The target was a DUF3842 family protein from Eubacteriales: MRIAVIDGQGGGIGKSIVEKLRKELMEDIEIVALGTNSLATSFMMKAGANEGATGENAIVYNSSKVHIIIGAIGIIAANSMLGELTPTMAKAIAESPAKKVLLPLNRCNIEVVGVDKSEPLPHLIDKVVQSIKESMKRC

The starting design was a minibinder of 85 residues: HHHGNYEDVPGEEMAELFEIALKLAPPADFERIKQEHLAAPRQMKPENQEEVLRLLAAAPATGPRREAIDRFIAELKRQRAAGLQ

The two are predicted to dock like this:
Amino acid sequence: MRIAVIDGQGGGIGKSIVEKLRKELMEDIEIVALGTNSLATSFMMKAGANEGATGENAIVYNSSKVHIIIGAIGIIAANSMLGELTPTMAKAIAESPAKKVLLPLNRCNIEVVGVDKSEPLPHLIDKVVQSIKESMKRC
Amino acid sequence: HHHGNYEDVPGEEMAELFEIALKLAPPADFERIKQEHLAAPRQMKPENQEEVLRLLAAAPATGPRREAIDRFIAELKRQRAAGLQ
Repeated sequence: MRIAVIDGQGGGIGKSIVEKLRKELMEDIEIVALGTNSLATSFMMKAGANEGATGENAIVYNSSKVHIIIGAIGIIAANSMLGELTPTMAKAIAESPAKKVLLPLNRCNIEVVGVDKSEPLPHLIDKVVQSIKESMKRC
Repeated sequence: HHHGNYEDVPGEEMAELFEIALKLAPPADFERIKQEHLAAPRQMKPENQEEVLRLLAAAPATGPRREAIDRFIAELKRQRAAGLQ
């Protein structure tokens, strides 16, 4: 199973996701780190991603070549992350046939009803890992 | 947890991230990578900035990566000097 983790800005969310995926799923998955900037990509590589690439072309190219895309919900919102997430990136991610597993962390002008806004990041990431495990069972 | 606040990031970690980025990219990208990685140190505590400078100066890199590291060091020093104004 090939999984893309997409992040930008400081890369902290992407780092945490990759760390937990690697810890819980070990070598059963291949992780492609896709950063909007090279700092974010480097964080995810250090955290245990198998491959990493940075920038719009990398995200557009790889979004259709993975089974699952993980990131903050802002990765499908044009010009999120203070413009680091371009409209072209958002379109490619959203239109990908990959399953999108998105954390409700981007709060600017996006409200996701039915979620606990106080839920800490580690708990959200545990839910991401559980979603991946369920997806592996169905295949 | 470093989602736009780098004040407590250890300099060792920041230096390592920059070296990883240079290893992943062709030399044509090094100027862009430098600019992306320079945004974070301005938010770090001065002692952590000093650690980045020390570790990168001592890095064993050669060739184009050495040149990119030296340019990063020079620019971070200029930004620190400007910040004292």

The site centered on a target helix displaying the small polar S38 and S42, the hydrophobic L39, F43 and M45, and the positively charged K46. Target residues G10, K15 and N37 lay around it, and the binder approached with its first two helices and its N-terminal loop. All structures and binding effects described here came from computation, and none was measured. Each step made one or more swaps in the baseline, the best design up to that point.

The first step was E13->I. In binder helix 1, E13 formed salt bridges with target K15 and K46 and rested against F43. Predicted affinity diminished versus the baseline. The variant had no reliable pose, but isoleucine cannot pair with lysine, so the lost charge was a plausible cause.

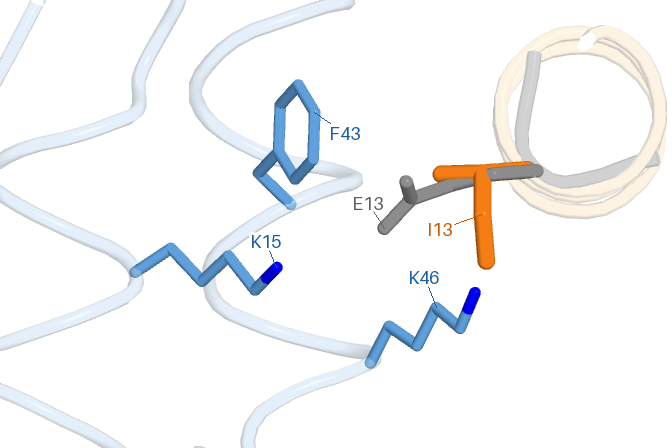
E13->I laid onto the earlier pose, with the old side chain in gray, the new one in orange and target K15, F43 and K46 in blue. Here and below, any dashes link polar atoms that lie close in one sampled model; some don't hold up in repeat predictions, and the text doesn't count them.

Farther along helix 1, I20->T replaced a side chain that lay against target S42. Predicted binding went down, and the binder could not be placed with confidence. Threonine is branched like isoleucine but smaller and polar, which suggested that nonpolar bulk mattered here.

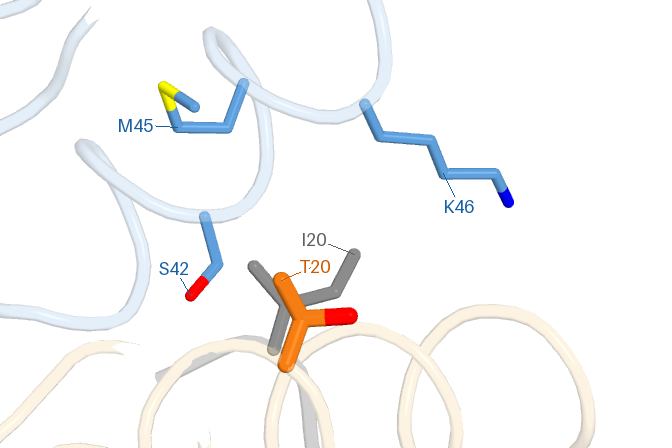
I20->T laid onto the earlier pose, beside target S42, M45 and K46.

E13->M + H37->L changed both the lysine-pairing glutamate and a histidine in helix 2. Binder H37 touched target S38 and L39, hydrogen bonding to the serine and to the leucine's backbone. In this variant, modelled recognition of the target was poorer than in the baseline. No dependable pose emerged, and the loss could not be assigned to either swap.

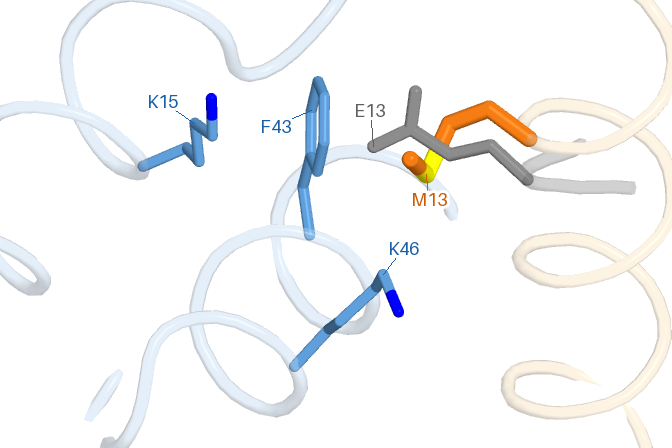
E13->M near target K15, F43 and K46.

E13->W + E36->S removed the same glutamate along with binder E36, which lay against target N37 and hydrogen bonded to the side chain and backbone of S38. For predicted binding, the pair was harmful. The new contacts were uncertain, although tryptophan lacks the charge to pair with lysine and serine may have been too short to reach S38.

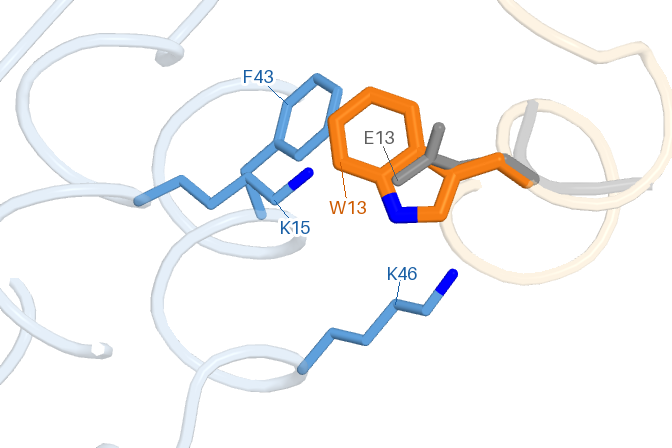
E13->W laid onto the earlier pose, with target K15, F43 and K46.

H37->F exchanged the histidine that hydrogen bonded to target S38 and L39 for a nonpolar ring. Computed affinity improved, and the variant became the baseline. F37 still lay against both residues without the hydrogen bonds, while binder E13 lost touch with target K15 and F43. A hydrophobic ring beside L39 was apparently worth more than polar bonds that must compete with water.

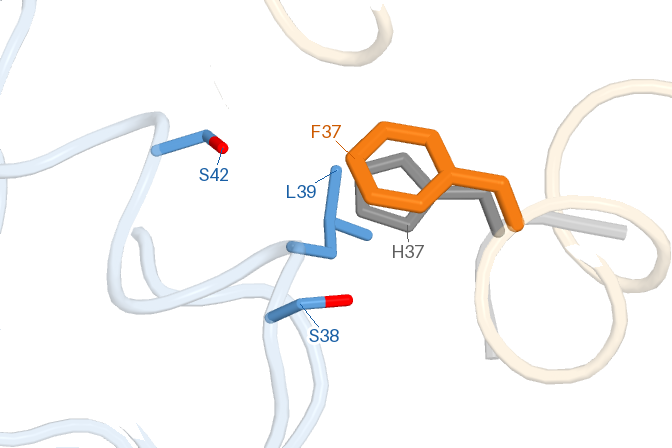
H37->F with target S38, L39 and S42.

A21->S added a hydroxyl to a helix 1 alanine whose backbone hydrogen bonded to target S42. Predicted binding went down sharply, leaving no trustworthy pose. A backbone contact implies a close approach, so there may have been little room for a larger, more polar side chain.

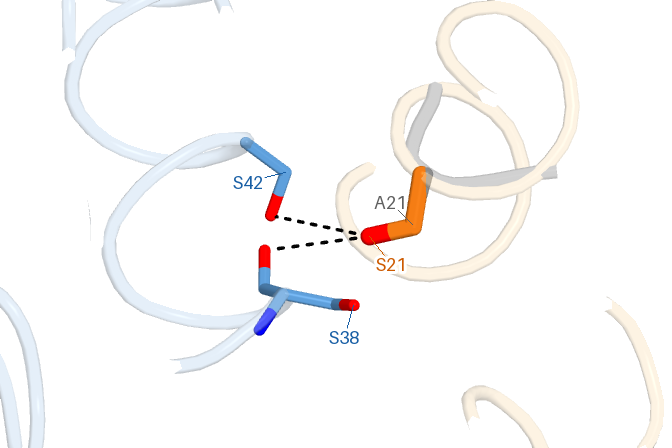
A21->S with target S38 and S42.

I20->V trimmed one carbon from the isoleucine resting on target S42. In this variant, predicted recognition was far poorer than in the baseline, and the binder's placement was unresolved. Because valine is still nonpolar and branched, the result suggested that position 20 also needed isoleucine's reach.

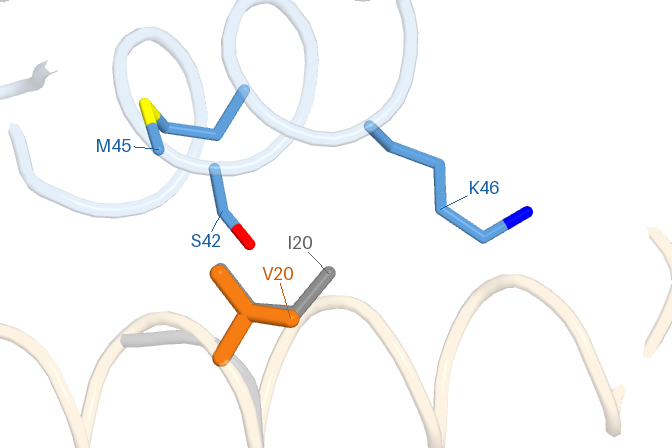
I20->V with target S42, M45 and K46.

L24->D + E36->D put a charge in place of the helix 1 leucine touching target M45 and shortened the glutamate bonded to target S38. For modelled binding, the combination was very harmful. There was no reliable structure to inspect. A carboxylate beside methionine, a carboxylate falling short of S38, or both could have been responsible.

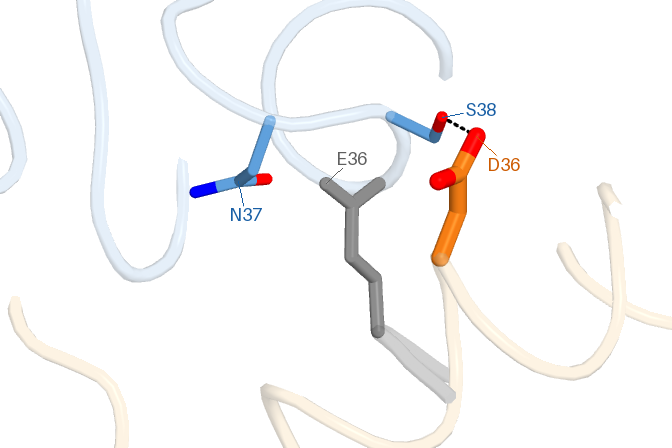
E36->D with target N37 and S38.

E36->A reduced the side chain that contacted target N37 and S38 to a methyl group. Predicted affinity diminished greatly versus the baseline, and no settled pose was found. This swap isolated position 36, and it suggested that the glutamate's hydrogen bonds to S38 helped anchor helix 2.

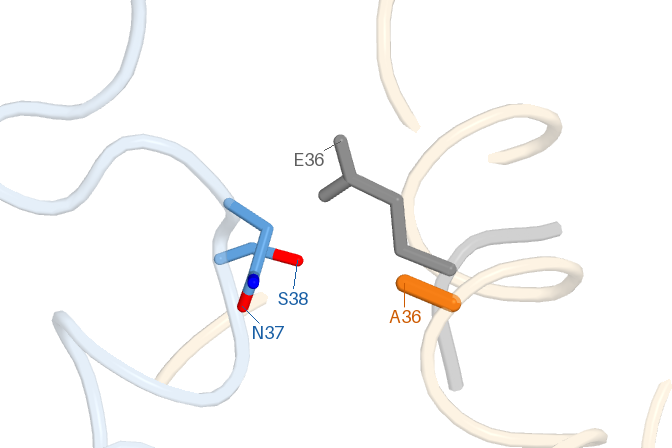
E36->A with target N37 and S38.

L17->A + F37->H shortened a helix 1 leucine nestled among target L39, S42, F43 and K46, and restored histidine where F37 met S38 and L39. Computed binding went down steeply. The new contacts could not be established, but both swaps removed hydrophobic surface from the middle of the interface, a likely shared cause.

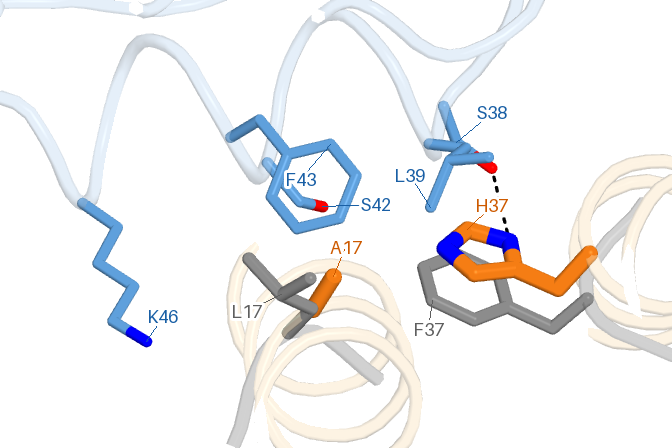
L17->A + F37->H with target S38, L39, S42, F43 and K46.

I33->V + P41->A altered helix 2, where binder I33 touched target S38 and binder P41 had no persistent contact with the target. In this variant, predicted recognition was greatly improved, and both swaps joined F37 in the baseline.

V33 still touched S38, and A41 likewise had no regular partner. The gains appeared elsewhere: binder Y6 hydrogen bonded to the backbone of target Q9, and binder M14 and I20 reached target L39 and M45, respectively. Proline lacks the backbone NH that a helix uses for hydrogen bonding, so alanine may have regularized helix 2. The smaller valine may also have allowed closer seating, and the two effects could not be separated.

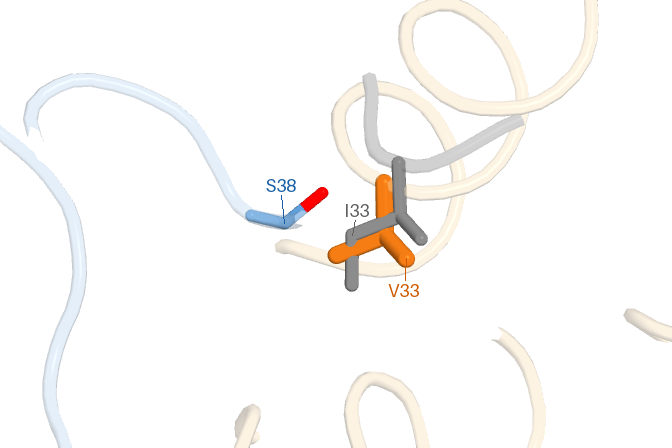
I33->V beside target S38.

E36->K reversed the charge of the residue that lay against target N37 and bonded to S38. For predicted binding, the swap was very harmful. K36 touched target N37 and L39 and formed a salt bridge with E84, but the bonds to S38 vanished. Binder Y6 also lost its bond to target Q9, and binder M14 and A40 left L39. The new salt bridge apparently could not repay those losses.

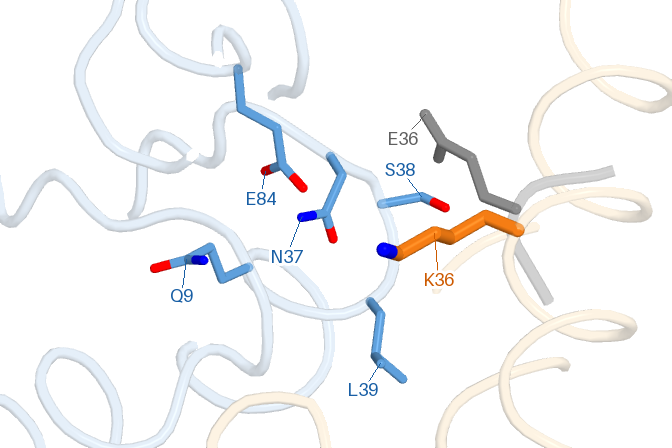
E36->K with target Q9, N37, S38, L39 and E84.

H2->N changed a residue in the binder's N-terminal loop that had no lasting target contact. Predicted affinity was roughly retained, and the baseline was kept. N2 touched target Q9, while binder Y6 lost contacts with Q9 and G10 and binder M14 lost L39. The gain and the losses may have cancelled.

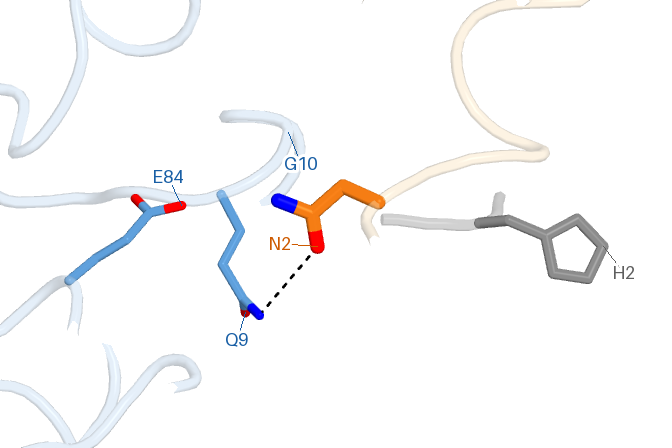
H2->N with the old binder laid onto the new pose, near target Q9, G10 and E84.

I20->L + F37->L placed leucine where binder I20 met target S42 and M45 and where F37 met S38 and L39. Modelled binding went down a long way. L20 kept only S42 and L37 only L39. Binder M14 and A40 also left L39, and E13 lost its salt bridge to target K46. Shape seemed to matter beyond hydrophobicity, although neither swap could be blamed alone.

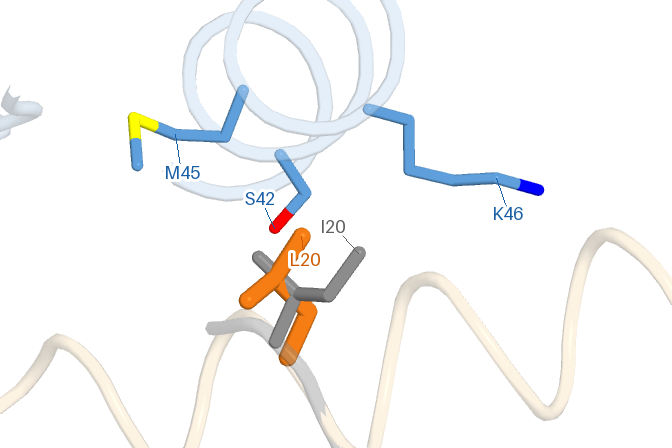
I20->L with target S42, M45 and K46.

F37->H, now made alone, returned the ring lying on target S38 and L39 to histidine. In this variant, computed recognition was poorer than in the baseline. H37 touched both residues and regained a hydrogen bond to S38. Binder L17 traded target K46 for L39, while Y6 lost its bond to Q9 and M14 slipped off L39. The reversal supported the inference that a nonpolar ring suited this spot better than a hydrogen bond.

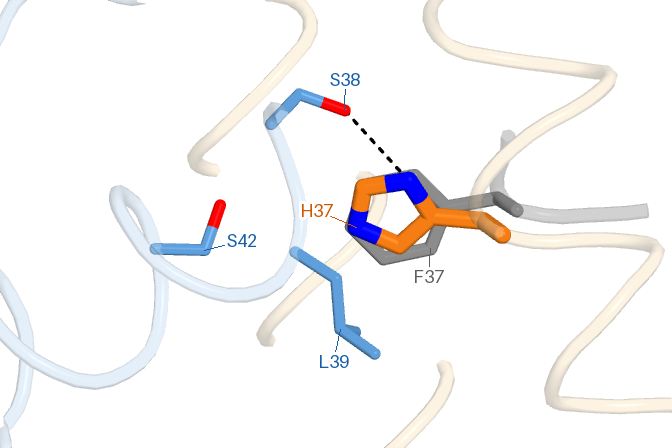
F37->H with target S38, L39 and S42.

E13->Y + I20->S replaced the glutamate, which in this baseline paired with target K15 and K46, and the isoleucine on S42 and M45. For predicted binding, the pair was severely harmful. No pose was convincing, but the combined loss of charge and nonpolar bulk fitted the earlier results at both positions.

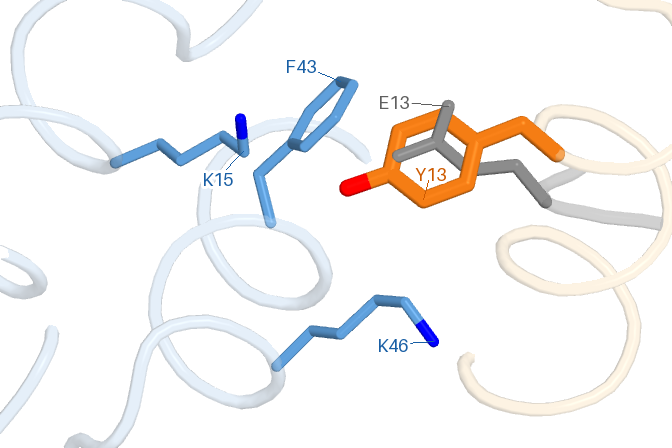
E13->Y with target K15, F43 and K46.

L17->A + A40->V shrank the leucine touching target S42, F43 and K46 and enlarged a helix 2 alanine touching L39. Computed affinity diminished versus the baseline. A17 kept its backbone hydrogen bond to S42 but packed only against F43, and V40 stayed on L39. Binder Y6 shifted its hydrogen bond from target Q9 to G10 and left L39, and E13 lost K46. Thinner packing at position 17 was a likely cause, though crowding by valine remained possible.

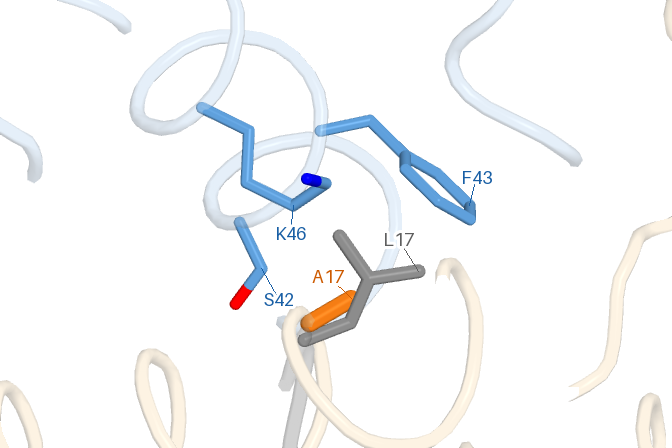
L17->A with target S42, F43 and K46.

E36->Q put a neutral amide of similar size in place of the carboxylate at target N37 and S38. Predicted binding went down sharply. Q36 made the same contacts as glutamate, so these did not explain the drop, although binder M14 and A40 lost target L39. A charged acceptor may have bonded more strongly here, since S38 lies at the start of a helix, where exposed backbone NH groups favor negative charge.

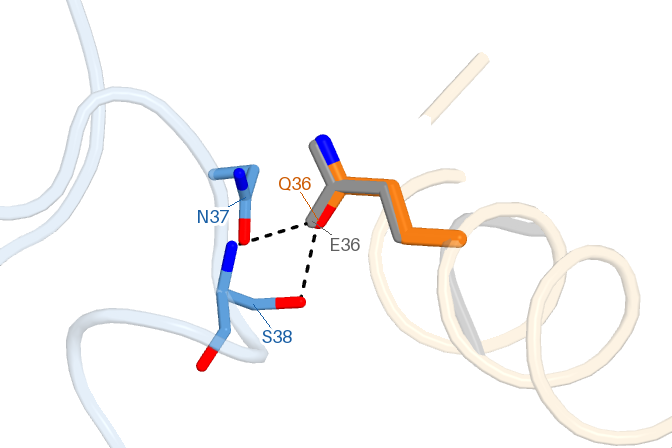
E36->Q with target N37 and S38.

L24->I + L76->F changed the leucine lying on target M45 and G52 and a helix 4 leucine with no regular target contact. In this variant, predicted recognition was improved over the baseline, and both swaps were kept. I24 touched the same residues, F76 made no lasting contact, and binder H3 gained a contact with target L82. The contacts gave little explanation, and either a better fit at position 24 or altered packing within the binder could have contributed.

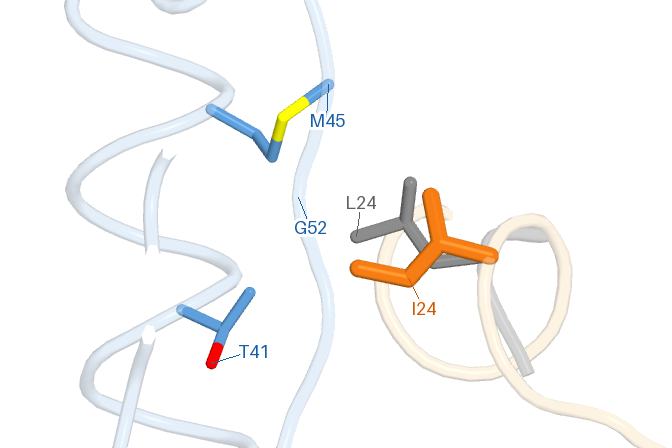
L24->I with target T41, M45 and G52.

That variant was the best design overall. It carried L24->I + I33->V + H37->F + P41->A + L76->F, had a confidently modelled interface, and was predicted to bind far better than the starting design.

Its sequence was: HHHGNYEDVPGEEMAELFEIALKIAPPADFERVKQEFLAAARQMKPENQEEVLRLLAAAPATGPRREAIDRFIAEFKRQRAAGLQ

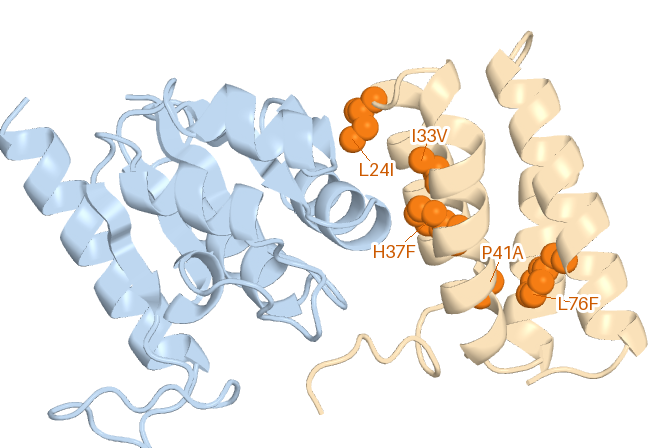
The whole final complex, with the target in pale blue, the binder in pale orange and the side chains that differ from the start as orange spheres.

Taken together, the predictions favored closely fitted nonpolar side chains along the target helix, flanked by glutamates. On binder helix 1, this meant leucine at 17 against target S42, F43 and K46, isoleucine at 20 against S42, M45 and K46, a small alanine at 21 beside S42, and a hydrophobic residue at 24 over M45 and G52. Binder E13 and E16 supplied negative charge for target K46. On helix 2, the predictions favored glutamate at 36 to hydrogen bond with target S38 and phenylalanine at 37 to cover S38 and L39. Binder Y6, M14 and A40 completed the packing around L39, while the N-terminal loop reached target Q9, G10 and L82. Binder V33 with A41, and I24 with F76, were favored as pairs, with their individual shares unknown.

The predictions argued against replacing binder E36, even with glutamine, against shortening I20 or making it polar, and against adding a hydroxyl at position 21. Every variant that removed the charge at 13 or cut back L17 also fared worse. An added hydrogen bond or salt bridge did not improve predicted binding when it came at the expense of the phenylalanine on target L39 or the glutamate on target S38.